Researcher: The target is ADP-ribose pyrophosphatase from Caldiarchaeum subterraneum: MRFVKEVVVHPGAVAVVPLLNESELVLVEQFRAAVGEVLVEVPAGTLENESPEECAARELEEETGYSAGSLKKIGEFYLAPGYSTELMHVYLAKNLRKTEGRNMPDEKISVITCGLEEAFEMVRSGRIRDAKSIAALSLARMFNERG

The starting design is a 94-residue minibinder: SLRLVPVTINIFIDGRPVETIRLEVAFEERDDDGDFERLIELVYRRVAQIVQAIAARLFRQGARHVVVRIEVEVNEREGTVTVTVAINISYDRL

How does it sit?

Modeller: Every structure and binding outcome here is computed, not measured. The binder's third strand forms backbone hydrogen bonds with the target's Met1, Phe3, Lys5, Val7 and Val9. Its first helix lies alongside, with Phe59 against the target's Val9, His10 and Pro11. Each design mutates the best binder so far, the parent, and is compared with it.

Researcher: What does phenylalanine 59 to valine do?

Modeller: It scores below the parent. No reliable pose emerges; valine is probably too short to replace the ring against the target's Val9, His10 and Pro11.

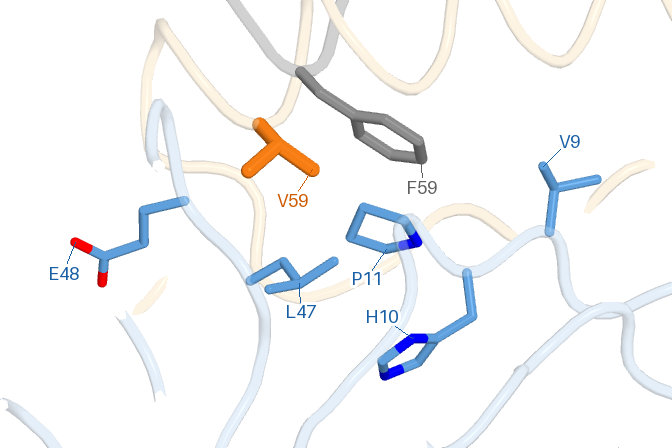
Phenylalanine 59 (gray, old) to valine (orange, new), with target Val9, His10 and Pro11 in blue. Throughout, dashed lines are the polar contacts of just the one model drawn; the text goes by what most predictions agree on, which may be fewer bonds.

Researcher: And glutamate 76 to aspartate?

Modeller: The predicted effect is neutral. This loop residue only grazes the target's Met1, so losing that contact seems to cost little.

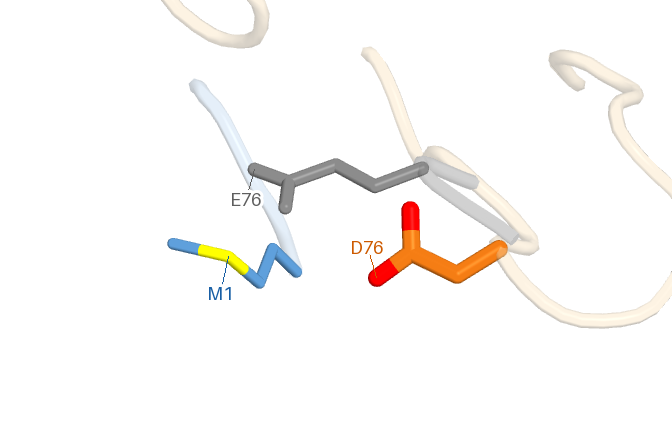
Glutamate 76 to aspartate, with target Met1.

Researcher: Phenylalanine 59 to proline?

Modeller: That is predicted to be severely damaging, and the binder's placement becomes uncertain. Proline removes the ring and, lacking a backbone amide hydrogen, may also disrupt the helix.

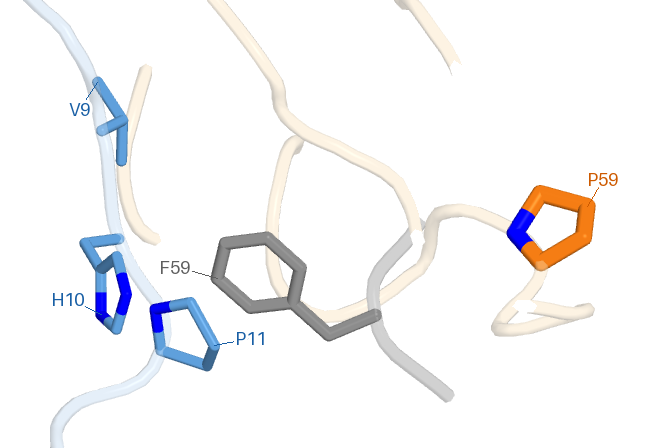
Phenylalanine 59 to proline, laid onto the parent's pose, with target Val9, His10 and Pro11.

Researcher: What about phenylalanine 36 to aspartate with leucine 94 to arginine?

Modeller: The design scores level with the parent. Helix position 36 meets the target's Met1 either way, now joined by binder Ile40, so the ring appears dispensable. Neither residue at the binder's end makes a lasting contact.

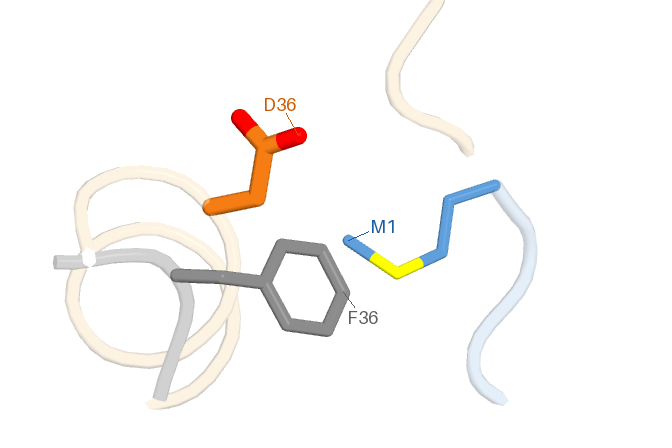
Phenylalanine 36 to aspartate, with target Met1.

Researcher: Phenylalanine 59 to methionine, plus valine 68 to histidine?

Modeller: The pair is computed to be unfavorable, with no dependable pose. Both original residues touch the target's Val9. Losing the ring or bringing polar histidine to that hydrophobic patch could be responsible.

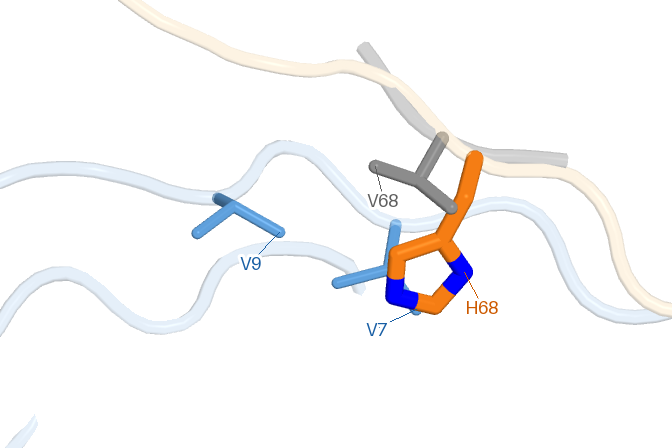
Valine 68 to histidine, with target Val7 and Val9.

Researcher: And valine 68 to leucine alone?

Modeller: Its predicted effect is negative. Leucine keeps the backbone bond and touches the target's Val7 as well as Val9, but binder Arg64 loses its salt bridge to target Glu48. The extra bulk may shift the strand.

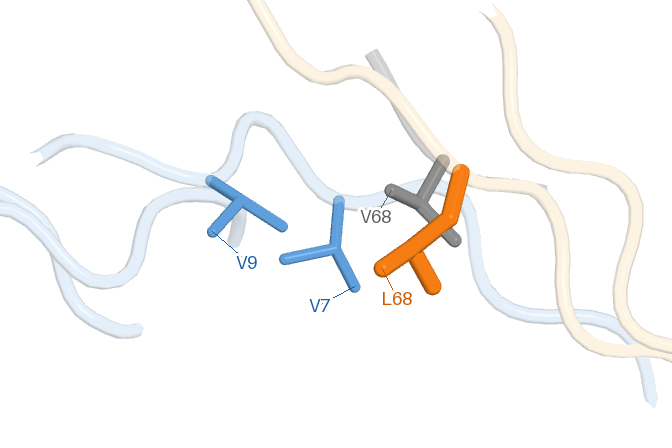
Valine 68 to leucine, with target Val7 and Val9.

Researcher: Phenylalanine 59 to arginine with isoleucine 70 to proline?

Modeller: This scores far below the parent and cannot be placed reliably. Arginine brings charge to a largely nonpolar patch, while proline could break the backbone pairing with target Lys5. Either might explain it.

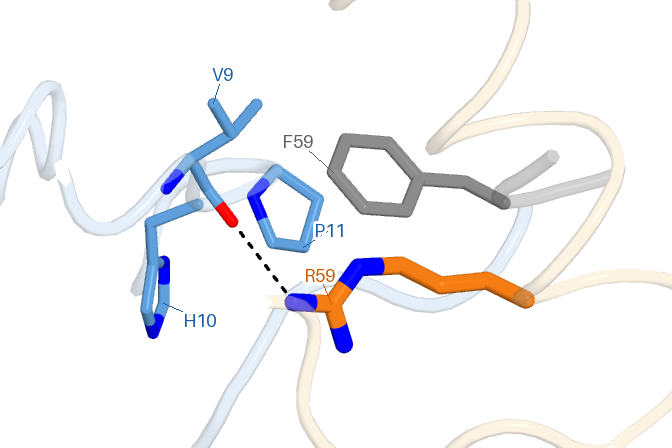
Phenylalanine 59 to arginine, with target Val9, His10 and Pro11.

Researcher: How does glutamate 73 to methionine fare?

Modeller: It is predicted to be tolerated, without gain. On the binder's strand, glutamate skims the target's Met1 and Arg2, whereas methionine rests against Arg2, a contact that apparently adds little.

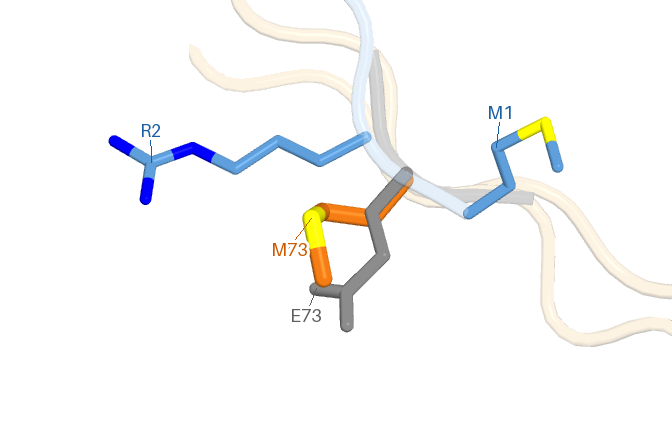
Glutamate 73 to methionine, with target Met1 and Arg2.

Researcher: Phenylalanine 59 to arginine with glutamate 71 to aspartate?

Modeller: The predicted effect is strongly negative, and the pose is unresolved. Glu71 lies against the target's Val4 and forms a salt bridge with its Arg2. Shorter aspartate might reach poorly, but losing Phe59 could account for the result too.

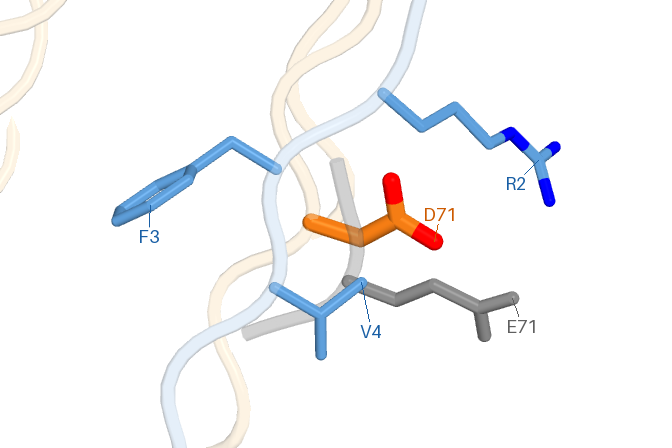
Glutamate 71 to aspartate, with target Arg2, Phe3 and Val4.

Researcher: Arginine 69 to histidine and isoleucine 70 to tryptophan?

Modeller: Together they are computed to be unfavorable. Tryptophan keeps the backbone bond and adds contact with the target's Lys5 and Val7, while histidine still touches target Val4 but loses the salt bridge to Glu6. The missing charge or the added bulk may be the cost.

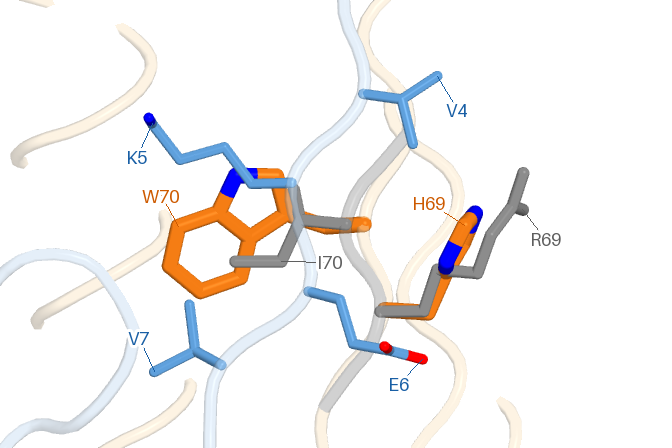
Arginine 69 to histidine and isoleucine 70 to tryptophan, with target Val4 through Val7.

Researcher: Arginine 60 to glutamate with glutamate 76 to phenylalanine?

Modeller: That scores about the same as the parent. Helix position 60 only brushes target Asn49 with either charge, and the new ring settles against target Met1. Both positions seem peripheral.

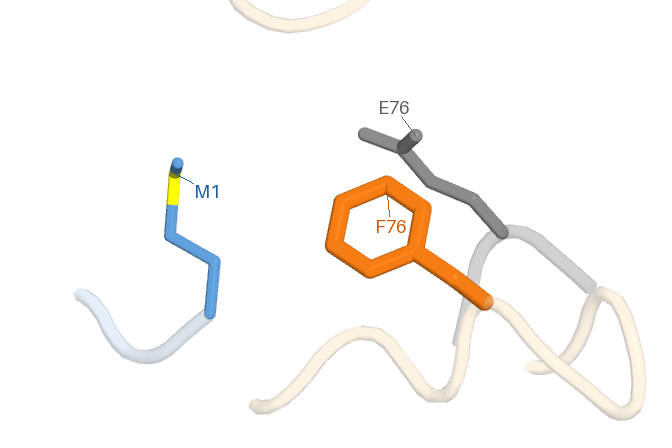
Glutamate 76 to phenylalanine, with target Met1.

Researcher: Phenylalanine 36 to aspartate with valine 72 to isoleucine?

Modeller: This design scores above the parent and replaces it. Isoleucine keeps the backbone bond to the target's Phe3 and, being one carbon larger, adds side-chain contact with it. Binder Asp36 and Ile40 meet target Met1. Since Asp36 appeared earlier in a neutral pair, Ile72 is a plausible contributor, though no design isolates it.

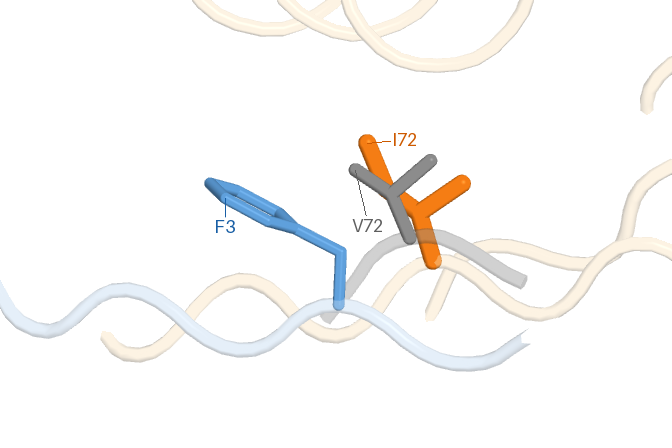
Valine 72 to isoleucine, with target Phe3.

Researcher: Tyrosine 44 to arginine with valine 67 to isoleucine?

Modeller: These mutations are predicted to be damaging. From the helix, Tyr44 spans the target's Phe3 and Lys5; arginine retains only Phe3, perhaps repelled by the lysine. Position 67 has only glancing contact either way, though its share is unknown.

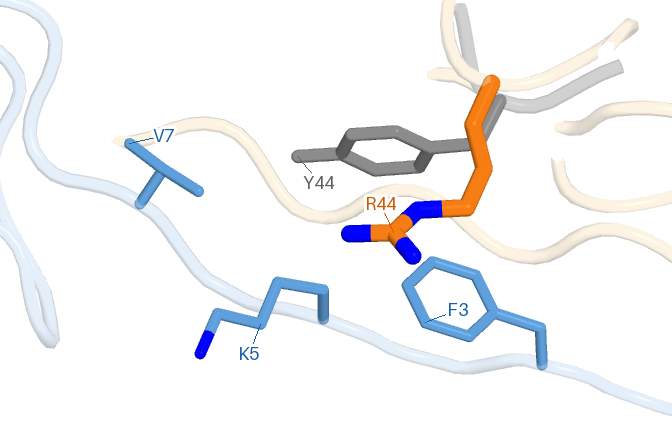
Tyrosine 44 to arginine, with target Phe3, Lys5 and Val7.

Researcher: What about valine 66 to leucine?

Modeller: It is predicted to be advantageous and is carried forward. Both residues bond to the backbone of target Val9 and nestle against it, while binder Ala55 loses its contact there. Leucine may fill that space better, but the contacts alone don't explain the gain.

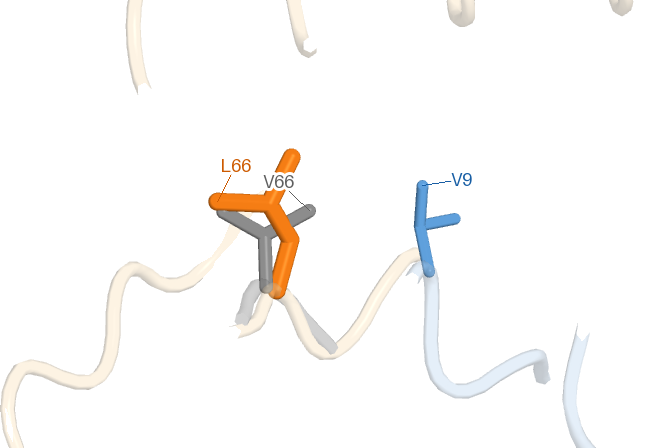
Valine 66 to leucine, with target Val9.

Researcher: Arginine 64 to glycine with valine 67 to leucine?

Modeller: The predicted effect is positive, making this the parent. Position 64 gives up target Thr46 and the Glu48 salt bridge, and position 67 leaves target Glu6, while binder Leu94 gains contact with target His10. Glycine might let the binder's end settle closer, but the cause is unclear and neither mutation is isolated.

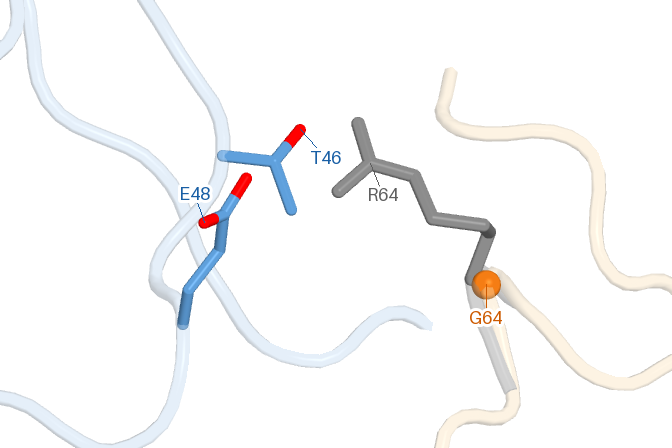
Arginine 64 to glycine, with target Thr46 and Glu48.

Researcher: Histidine 65 to tyrosine with leucine 94 to arginine?

Modeller: The pair is computed to be neutral, so the parent stays. Tyrosine keeps contact with target Val8 and adds His10. Arginine abandons leucine's contacts with target His10 and Thr46 and hovers near Arg32, Asp106 and Ile109. Gain and loss may cancel.

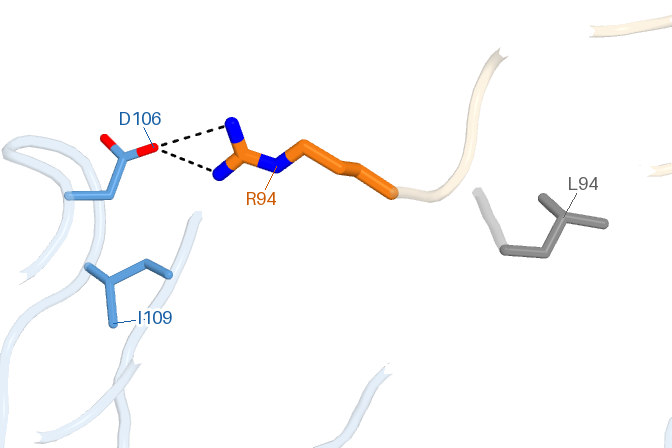
Leucine 94 to arginine, with the parent laid onto the new pose, beside target Asp106 and Ile109.

Researcher: Phenylalanine 59 to leucine with isoleucine 70 to valine?

Modeller: It scores below the parent. Leucine touches target Pro11 but misses Val9 and His10, while valine preserves the backbone bond to target Lys5. Reduced coverage at 59 is a likely reason, although the smaller residue at 70 may contribute.

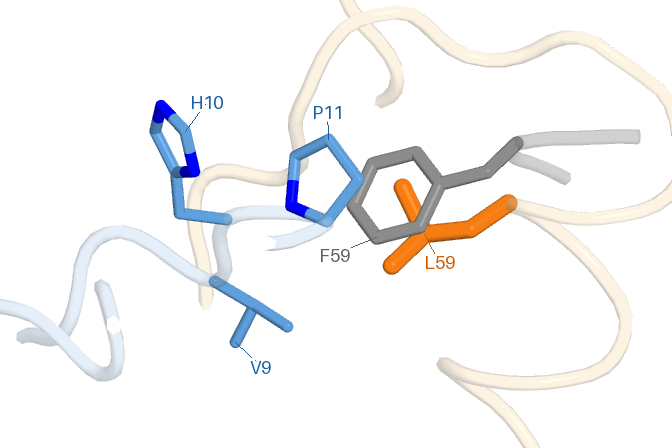
Phenylalanine 59 to leucine, with target Val9, His10 and Pro11.

Researcher: Which design is best overall?

Modeller: The one carrying Asp36, Gly64, Leu66, Leu67 and Ile72. It scores far above the start, with a confidently predicted interface: SLRLVPVTINIFIDGRPVETIRLEVAFEERDDDGDDERLIELVYRRVAQIVQAIAARLFRQGAGHLLVRIEIEVNEREGTVTVTVAINISYDRL

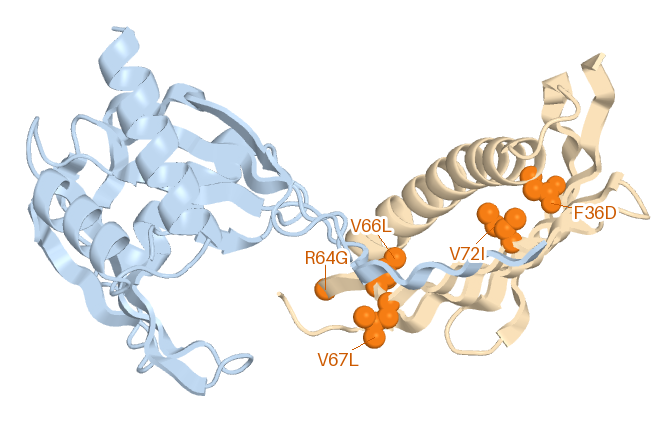
The final complex, with the target pale blue, the binder pale orange and side chains that differ from the start as orange spheres.

Researcher: So what does this target want from a binder?

Modeller: The predictions favor a strand that pairs with the target's first nine residues through the backbone of binder positions 66, 68, 70, 72 and 74. Hydrophobic side chains there need the right size: near target Val9, leucine is preferred at 66 but valine at 68, and the best design sets Ile72 against target Phe3. It also keeps Arg69 and Glu71 opposite the target's oppositely charged Glu6 and Arg2.

On the helix, they favor aromatic rings: Phe59 over the target's Val9, His10 and Pro11, and probably Tyr44 across its Phe3 and Lys5. Binder positions 36, 60, 73 and 76 look permissive, and the salt bridge from 64 appears dispensable.

Above all, they argue against replacing Phe59, since every design without it scores lower. Evidence from paired mutations also cautions against proline in the pairing strand, histidine at 68 and giving up the charge at 69. Extra contact alone does not ensure better predicted binding.